User: What surface does this nanobody cover on its target, a DsbA family protein from Salmonella enterica?

Target: MTLNKTVTSDVQENTTIVEFFSFYCPPCYFFSQKLGIDNAIRDSLPAGQKMVKYHAGFLGELGDELTRAWSVAMVAGLEERVEPLLFDAVMVSRTLKTPEDIRAVFVKAGLSAEEYDRMLTSQEVAS

Starting nanobody: QVQLQESGGGLVQAGGSLRLSCAASGSIGSISVRGWYRQAPGKEREFVAGILNAGIIFYADSVKGRFTISRDNAKNTVYLQMNSLKPEDTAVYYCAVFNFPSLGNVINLLNYHDYWGQGTQVTVSS

The two are predicted to dock like this:
Amino acid sequence: MTLNKTVTSDVQENTTIVEFFSFYCPPCYFFSQKLGIDNAIRDSLPAGQKMVKYHAGFLGELGDELTRAWSVAMVAGLEERVEPLLFDAVMVSRTLKTPEDIRAVFVKAGLSAEEYDRMLTSQEVAS
Amino acid sequence: QVQLQESGGGLVQAGGSLRLSCAASGSIGSISVRGWYRQAPGKEREFVAGILNAGIIFYADSVKGRFTISRDNAKNTVYLQMNSLKPEDTAVYYCAVFNFPSLGNVINLLNYHDYWGQGTQVTVSS
């Protein structure tokens, strides 16, 4: 009898919380990095419910590049490592000027430049 | 539309205490941050303390241990108890609400709405 497995699958898909943000969005930086709003949302979720974050690309010079890079982070499971580094590079140090600067953050987070470049053009990220 | 009214500011000697109040009217969303910000002359406005609608509380490092944020949901009011005040706490204190719209299972941090009070002056003399 597989009833429990089927019910669990449907509930998880129907209850995923989706959040949109941008690395160029000052309130996004403040509330996620300083106030921990993402943690507060996660703490308020019912058991078994998860939150997924997507980057909106319309702000800033590297907006579209950062959306693709964020997709790499999601596929590689590197969100928590790269998010504070990317926010810092955009909002604090203001050192994020080229797509190569984005790649350097991923290298610092433990993904090789070769693997980052490969993932950046993959079907999973392009979609 | 949210309207905010601050009260409780004033002049106090160093080491003293003040309690600020912020009464709100209007619709506050289910994902929201209510809090206090301050702006000293010639400086940018800075975060002081905040409370999420779920009850989680945050403080700026400079006030942690001295200031306490609290709320009374029946009165739709947020408070800031300020103890052990220092001259560097001198500023205009603003109450603010940041509403993050949600539609079903989607939260869009890019489309927030922020509401601010008029500000209340706090002056701490040495």

Advisor: It covers a strand and the neighbouring helices. All structures and binding effects here are computed, not measured, and numbering is sequential along each chain, not by an antibody scheme. The binder's CDR3 pairs backbone to backbone with target Val18 and Phe20, while its Phe98 and Phe100 rest against target Phe31.

User: Say we put L109P into the binder. Gain, loss or no real change?

Advisor: A predicted loss. Binder Leu109 touches target Glu19 and Cys28 and makes a backbone hydrogen bond with Phe20. Proline lacks an amide hydrogen and may disrupt that pairing; the variant has no reliable pose.

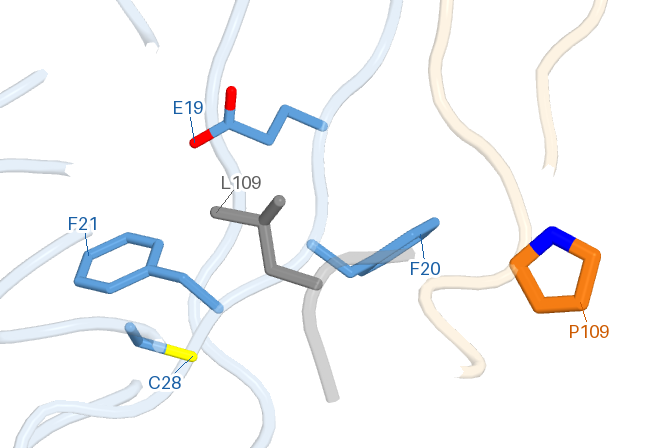
L109P overlaid on the earlier pose near target Glu19, Phe20 and Cys28, with the old side chain gray, the new orange and target residues blue. Each close-up shows one of several predicted models, with close polar atoms joined by dashes; a bond that most other predictions lack is treated as absent in the text.

User: Estimate whether F58L/L109P improves, impairs or maintains binding.

Advisor: It likely impairs it. Binder Phe58, in CDR2, only grazes target Leu35. The pose is again uncertain, and the proline alone could account for the loss.

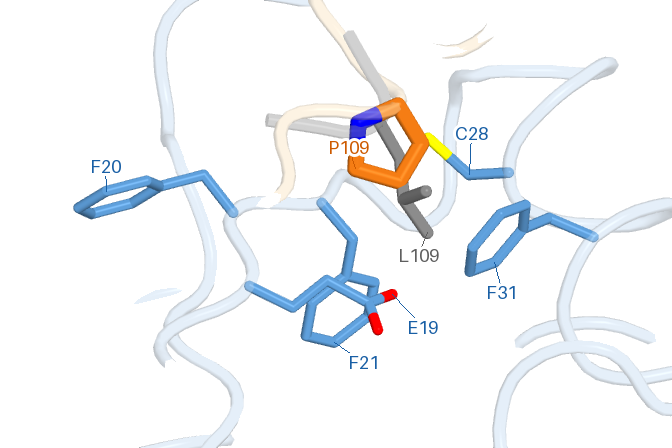
L109P beside target Glu19, Phe20, Cys28 and Phe31.

User: Does F98N/F100V/L110I help or hurt?

Advisor: It is predicted to hurt, with no dependable pose. Both binder rings against target Phe31 disappear, and Leu110 changes shape amid target Phe20, Phe21, Ser22, Cys25, Cys28 and Phe58. Any of these could be responsible.

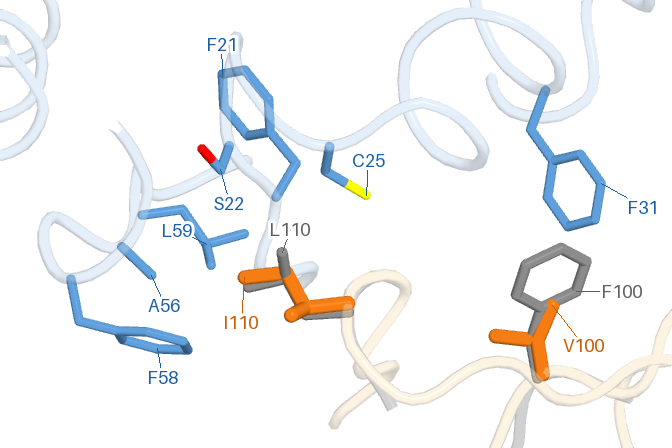
L110I and F100V with target Phe21, Cys25, Phe31 and Phe58.

User: Where does L109A/H113D land relative to the working design?

Advisor: Below it, in the predictions, and without a clear placement. Alanine shortens the side chain reaching target Glu19 and Cys28. Binder His113 has no stable contact, but adding a charge there may also matter.

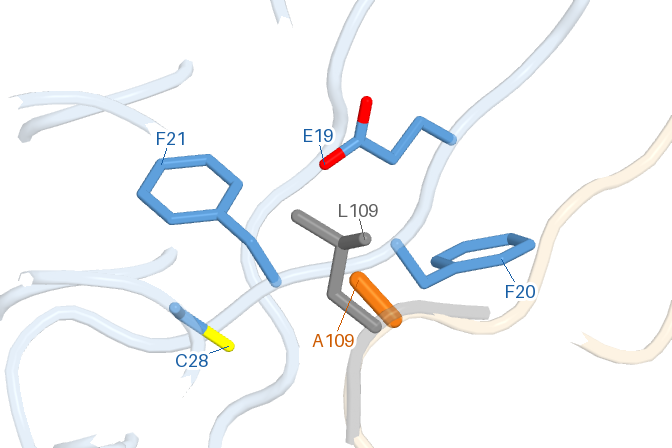
L109A near target Glu19, Phe20 and Cys28.

User: Would you keep L52K or drop it?

Advisor: Drop it; predicted binding suffers. Leu52, in the binder's CDR2, just brushes target Ile37. The pose becomes uncertain, perhaps because a charge suits this nonpolar patch poorly.

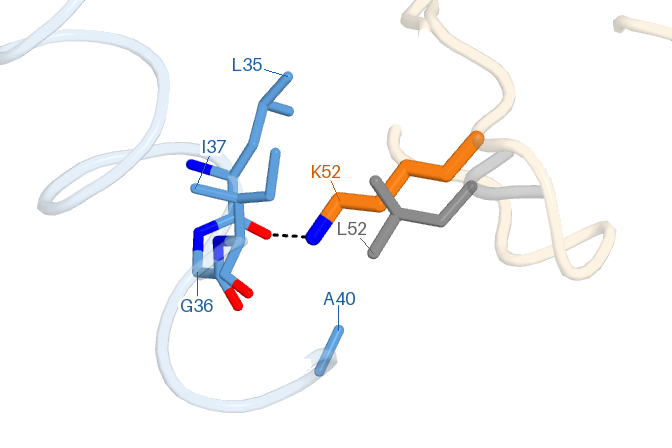
L52K near target Leu35, Gly36, Ile37 and Ala40.

User: What affinity change is expected for L52Q/L109I?

Advisor: None to speak of, so the starting sequence remains the working design. In a shifted pose, uncharged Gln52 hydrogen-bonds to the backbone of target Leu35 and Gly36 and touches Ala40. Binder Ile109, still bulky and hydrophobic, keeps leucine's contacts and adds target Phe31.

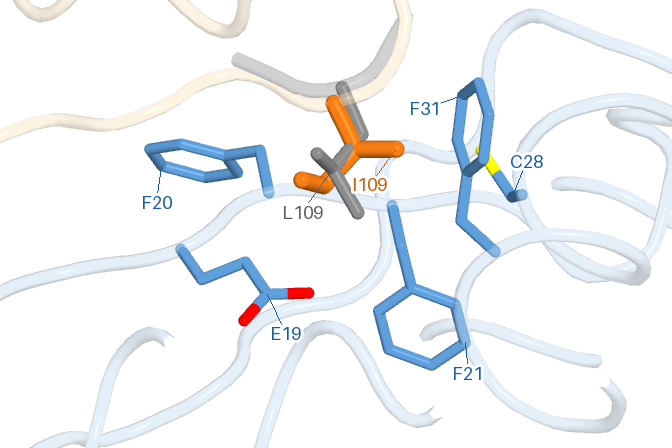
L109I with target Glu19, Phe20, Cys28 and Phe31.

User: Suppose we introduce L103R/L110Y. Gain, loss or neither?

Advisor: A predicted gain, making this the working design. Binder position 103, in CDR3, has no lasting contact before or after. Tyr110 keeps target Phe20, Phe21, Cys25 and Phe58, trading Ser22 and Cys28 for Ala56. The pose moves, bringing binder Phe98 to target Pro27 and Tyr112 to Cys25. Neither edit can be credited separately.

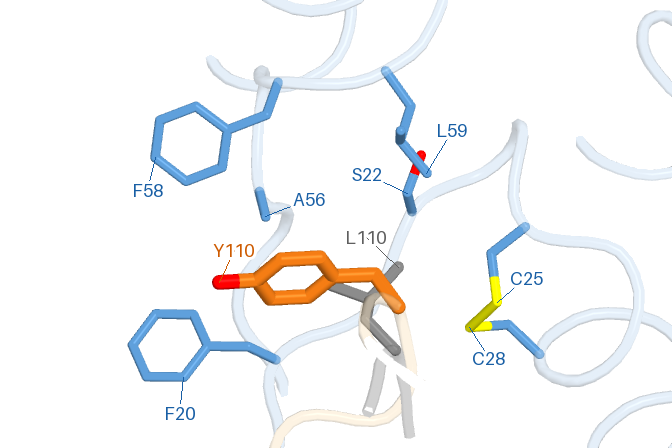
L110Y among target Phe20, Cys25, Ala56 and Phe58.

User: Is V106L/L109T likely to improve, impair or maintain binding?

Advisor: Likely to impair it greatly. Binder Val106 lies against target Phe20, and Leu109 touches Glu19 while pairing with Phe20. Extra bulk at 106 or a smaller, polar 109 could unsettle this strand, but no trustworthy pose shows which.

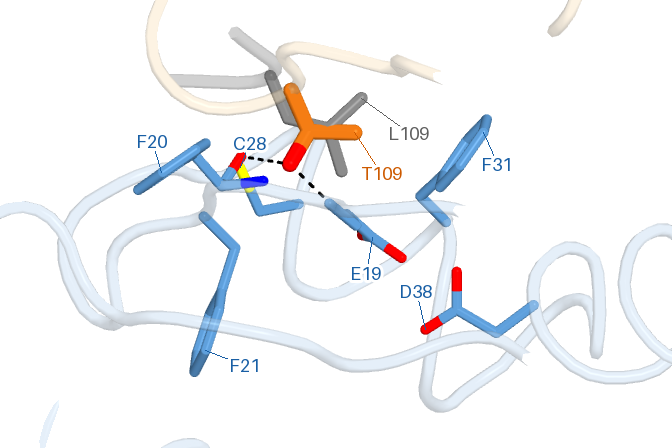
L109T near target Glu19, Phe20 and Cys28.

User: Say whether F100R/I107T/Y112R hurts or helps.

Advisor: It hurts badly in the predictions, leaving no settled pose. Binder Phe100 covers target Pro27 and Phe31, Ile107 touches Ile17 and pairs with Val18 and Phe20, and Tyr112 meets Cys25 and Pro27. Two charges and a hydroxyl probably suit these largely nonpolar partners poorly.

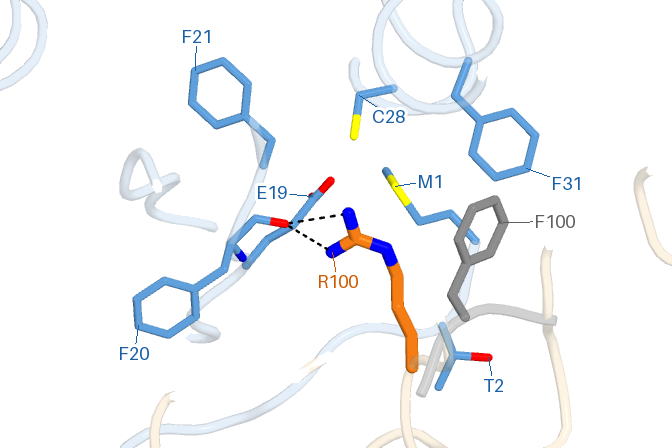
F100R with target Glu19, Phe20, Cys28 and Phe31.

User: Where does I31N/A54I/Y110L land?

Advisor: Far above the working design in predicted binding, and it takes over. Binder position 31, in CDR1, still has no steady contact, while Ile54, in CDR2, now grazes target Gln49. The restored Leu110 regains target Ser22 and Cys28 and gives up Phe20 and Ala56.

The pose shifts: binder framework Tyr37 meets target Leu35 and Ile37, and Glu44 forms a salt bridge with Lys34, while binder Val33, Phe47 and Ile56 leave target Phe31, Phe30 and Ala40, respectively. The gain may come from this rearrangement.

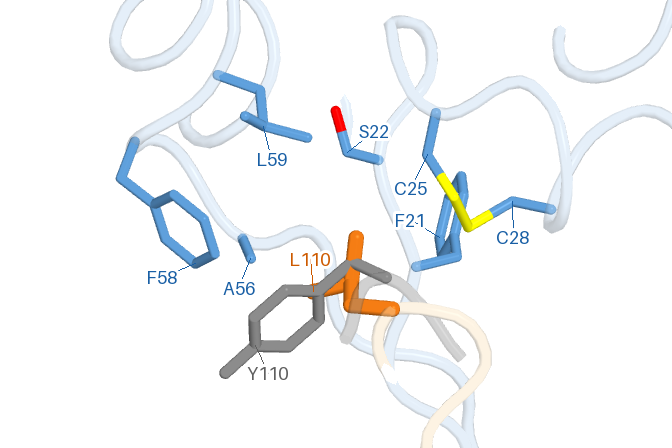
Y110L among target Phe21, Ser22, Cys25, Cys28 and Phe58.

User: Keep or drop F100H/V106E?

Advisor: Drop it; predicted binding falls sharply and no pose is convincing. Binder Phe100 and Val106 lie against target Phe31 and Phe20, and those rings presumably favor hydrophobic partners over histidine or a carboxylate.

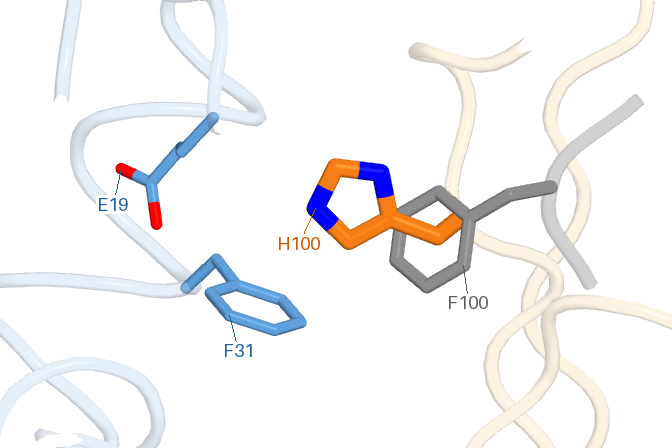
F100H overlaid on the earlier pose near target Glu19 and Phe31.

User: How is I56F/Y112K expected to change affinity?

Advisor: A decrease is expected. At binder position 56, in CDR2, phenylalanine extends the contact with target Pro46 to Ser44 and Leu45. Lys112 touches target Phe31 but loses tyrosine's contact and backbone hydrogen bond with Pro27, which may outweigh that extension.

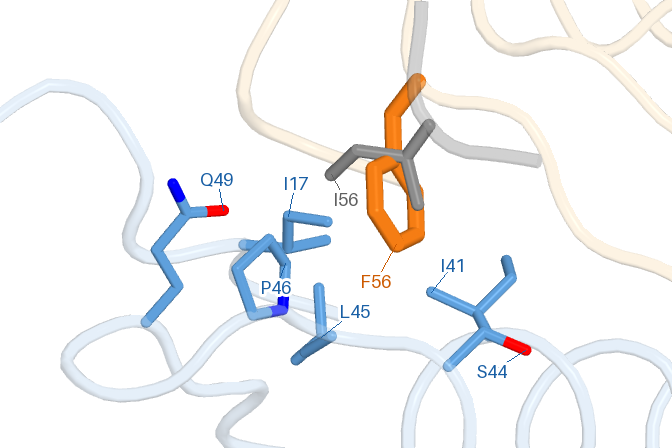
I56F beside target Ser44, Leu45 and Pro46.

User: Say we make L52I/N108S/L110F. Gain, loss or no change?

Advisor: A large predicted loss, with the placement unresolved. Binder Leu52 now rests on target Ile41, Asn108 skims Phe20, and Leu110 sits between the cysteines and aromatic rings. Tyrosine is accommodated at 110 in an earlier variant, so ring size alone is a doubtful explanation.

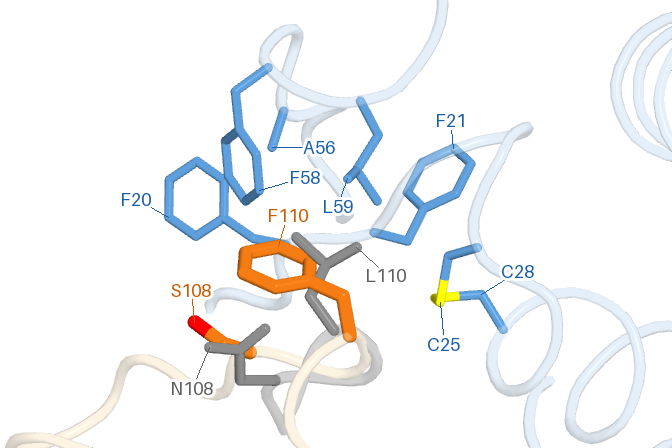
L110F and N108S near target Phe20, Cys25, Cys28 and Phe58.

User: Estimate the effect of F58V/Y112L.

Advisor: It likely impairs binding severely. Binder Phe58 spans target Ile37, Ala40 and Ile41; the smaller valine trades Ile37 for Ser44. Leu112 touches target Pro27 and Phe31 but cannot make tyrosine's hydrogen bond. The salt bridge to target Lys34 also goes, as do binder Ile56's contact with Pro46 and Leu110's with Cys28.

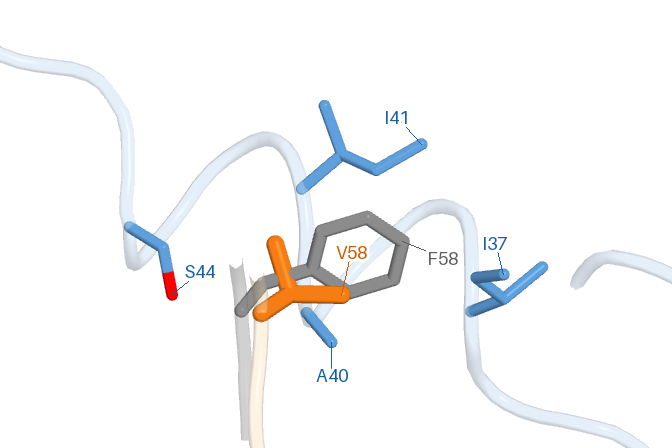
F58V near target Ile37, Ala40, Ile41 and Ser44.

User: Does S102G help or hurt?

Advisor: It is predicted to help, and becomes the working design. Neither serine nor glycine at this CDR3 position contacts the target steadily. Elsewhere, binder Arg71 gains a salt bridge with target Asp10, Ile107 reaches Phe31, and Leu110 regains Phe20. Glycine's backbone freedom may let the loop settle better.

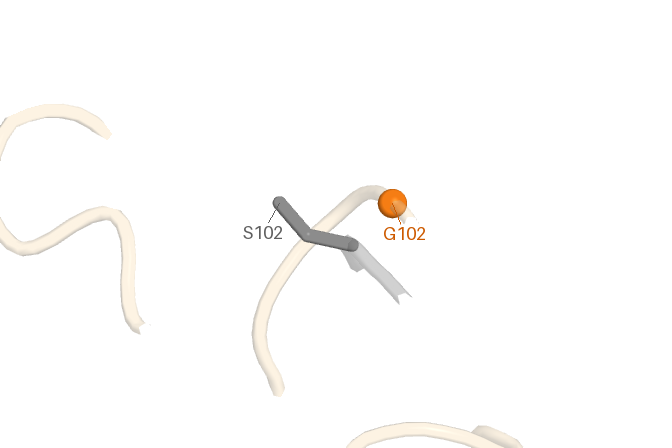
S102G, with no target residue close enough to draw.

User: Where does Y112F fall relative to the working design?

Advisor: Below it, by prediction. Without the hydroxyl, binder residue 112 still touches target Pro27 but loses the hydrogen bond to its backbone and the contact with Phe31. The Asp10 salt bridge goes too, along with binder Phe98's contact with target Ile37 and Leu110's with Cys28. The hydroxyl seems to help position the loop.

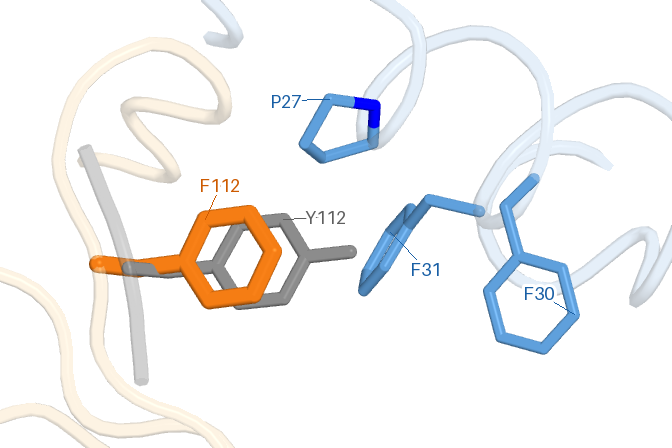
Y112F beside target Pro27, Phe30 and Phe31.

User: Would you keep or drop L109S?

Advisor: Drop it; predicted binding weakens. Binder Ser109 keeps the backbone pairing, still touches target Cys28 and Phe31, and adds hydrogen bonds to Glu19 and the Phe20 backbone. Binder Phe98 gains target Leu35, but Leu110 loses Ser22 and the Asp10 salt bridge breaks. The new bonds apparently do not make up for leucine's hydrophobic bulk.

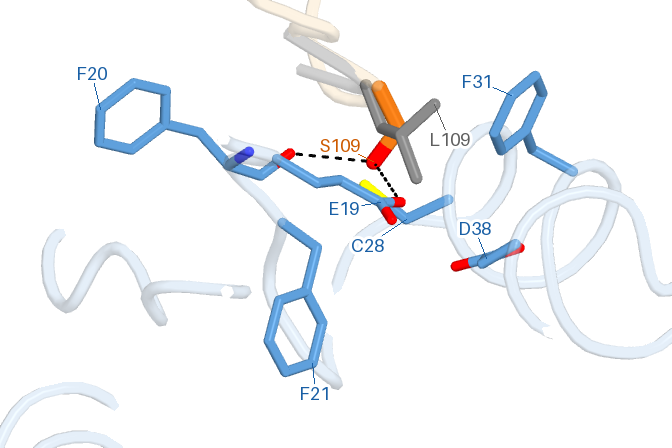
L109S with target Glu19, Phe20, Cys28 and Phe31.

User: Which design comes out best?

Advisor: The one carrying I31N/A54I/S102G/L103R. It is predicted to bind far better than the start, with a confidently modelled interface.

Final nanobody: QVQLQESGGGLVQAGGSLRLSCAASGSIGSNSVRGWYRQAPGKEREFVAGILNIGIIFYADSVKGRFTISRDNAKNTVYLQMNSLKPEDTAVYYCAVFNFPGRGNVINLLNYHDYWGQGTQVTVSS

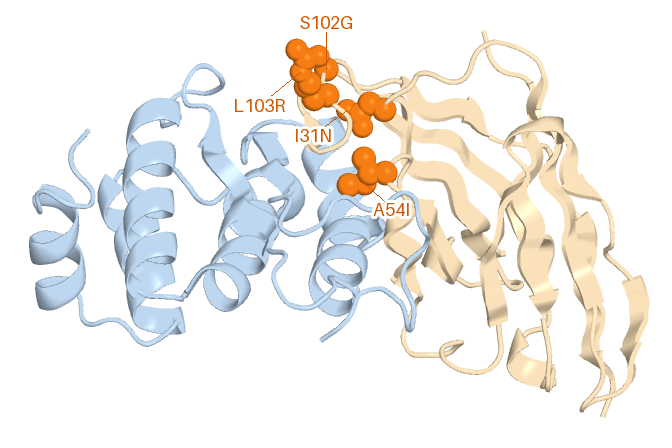
The final complex, target pale blue and binder pale orange, with side chains that differ from the start as orange spheres.

User: What does this target want from a binder?

Advisor: The predictions favor a CDR3 that pairs with target Val18 and Phe20 through binder Asn105, Ile107 and Leu109, with a bulky aliphatic side chain at 109. Leucine at 110 fits among the target's cysteines and phenylalanines, though tyrosine is tolerated. Tyrosine at 112 offers a ring and a hydrogen bond to target Pro27, and glycine is favored at 102.

Binder Phe98, Phe100 and Val106 supply hydrophobic cover for target Phe31 and Phe20, while Leu52 and Phe58 cover the helix around target Ile41, though support for most of these comes from combined edits. Binder Glu44 and Arg71 add salt bridges to target Lys34 and Asp10.

The predictions argue against proline or serine at 109, lysine at 52, removing the hydroxyl at 112 and, less certainly, putting polar or charged side chains against the target's aromatic rings.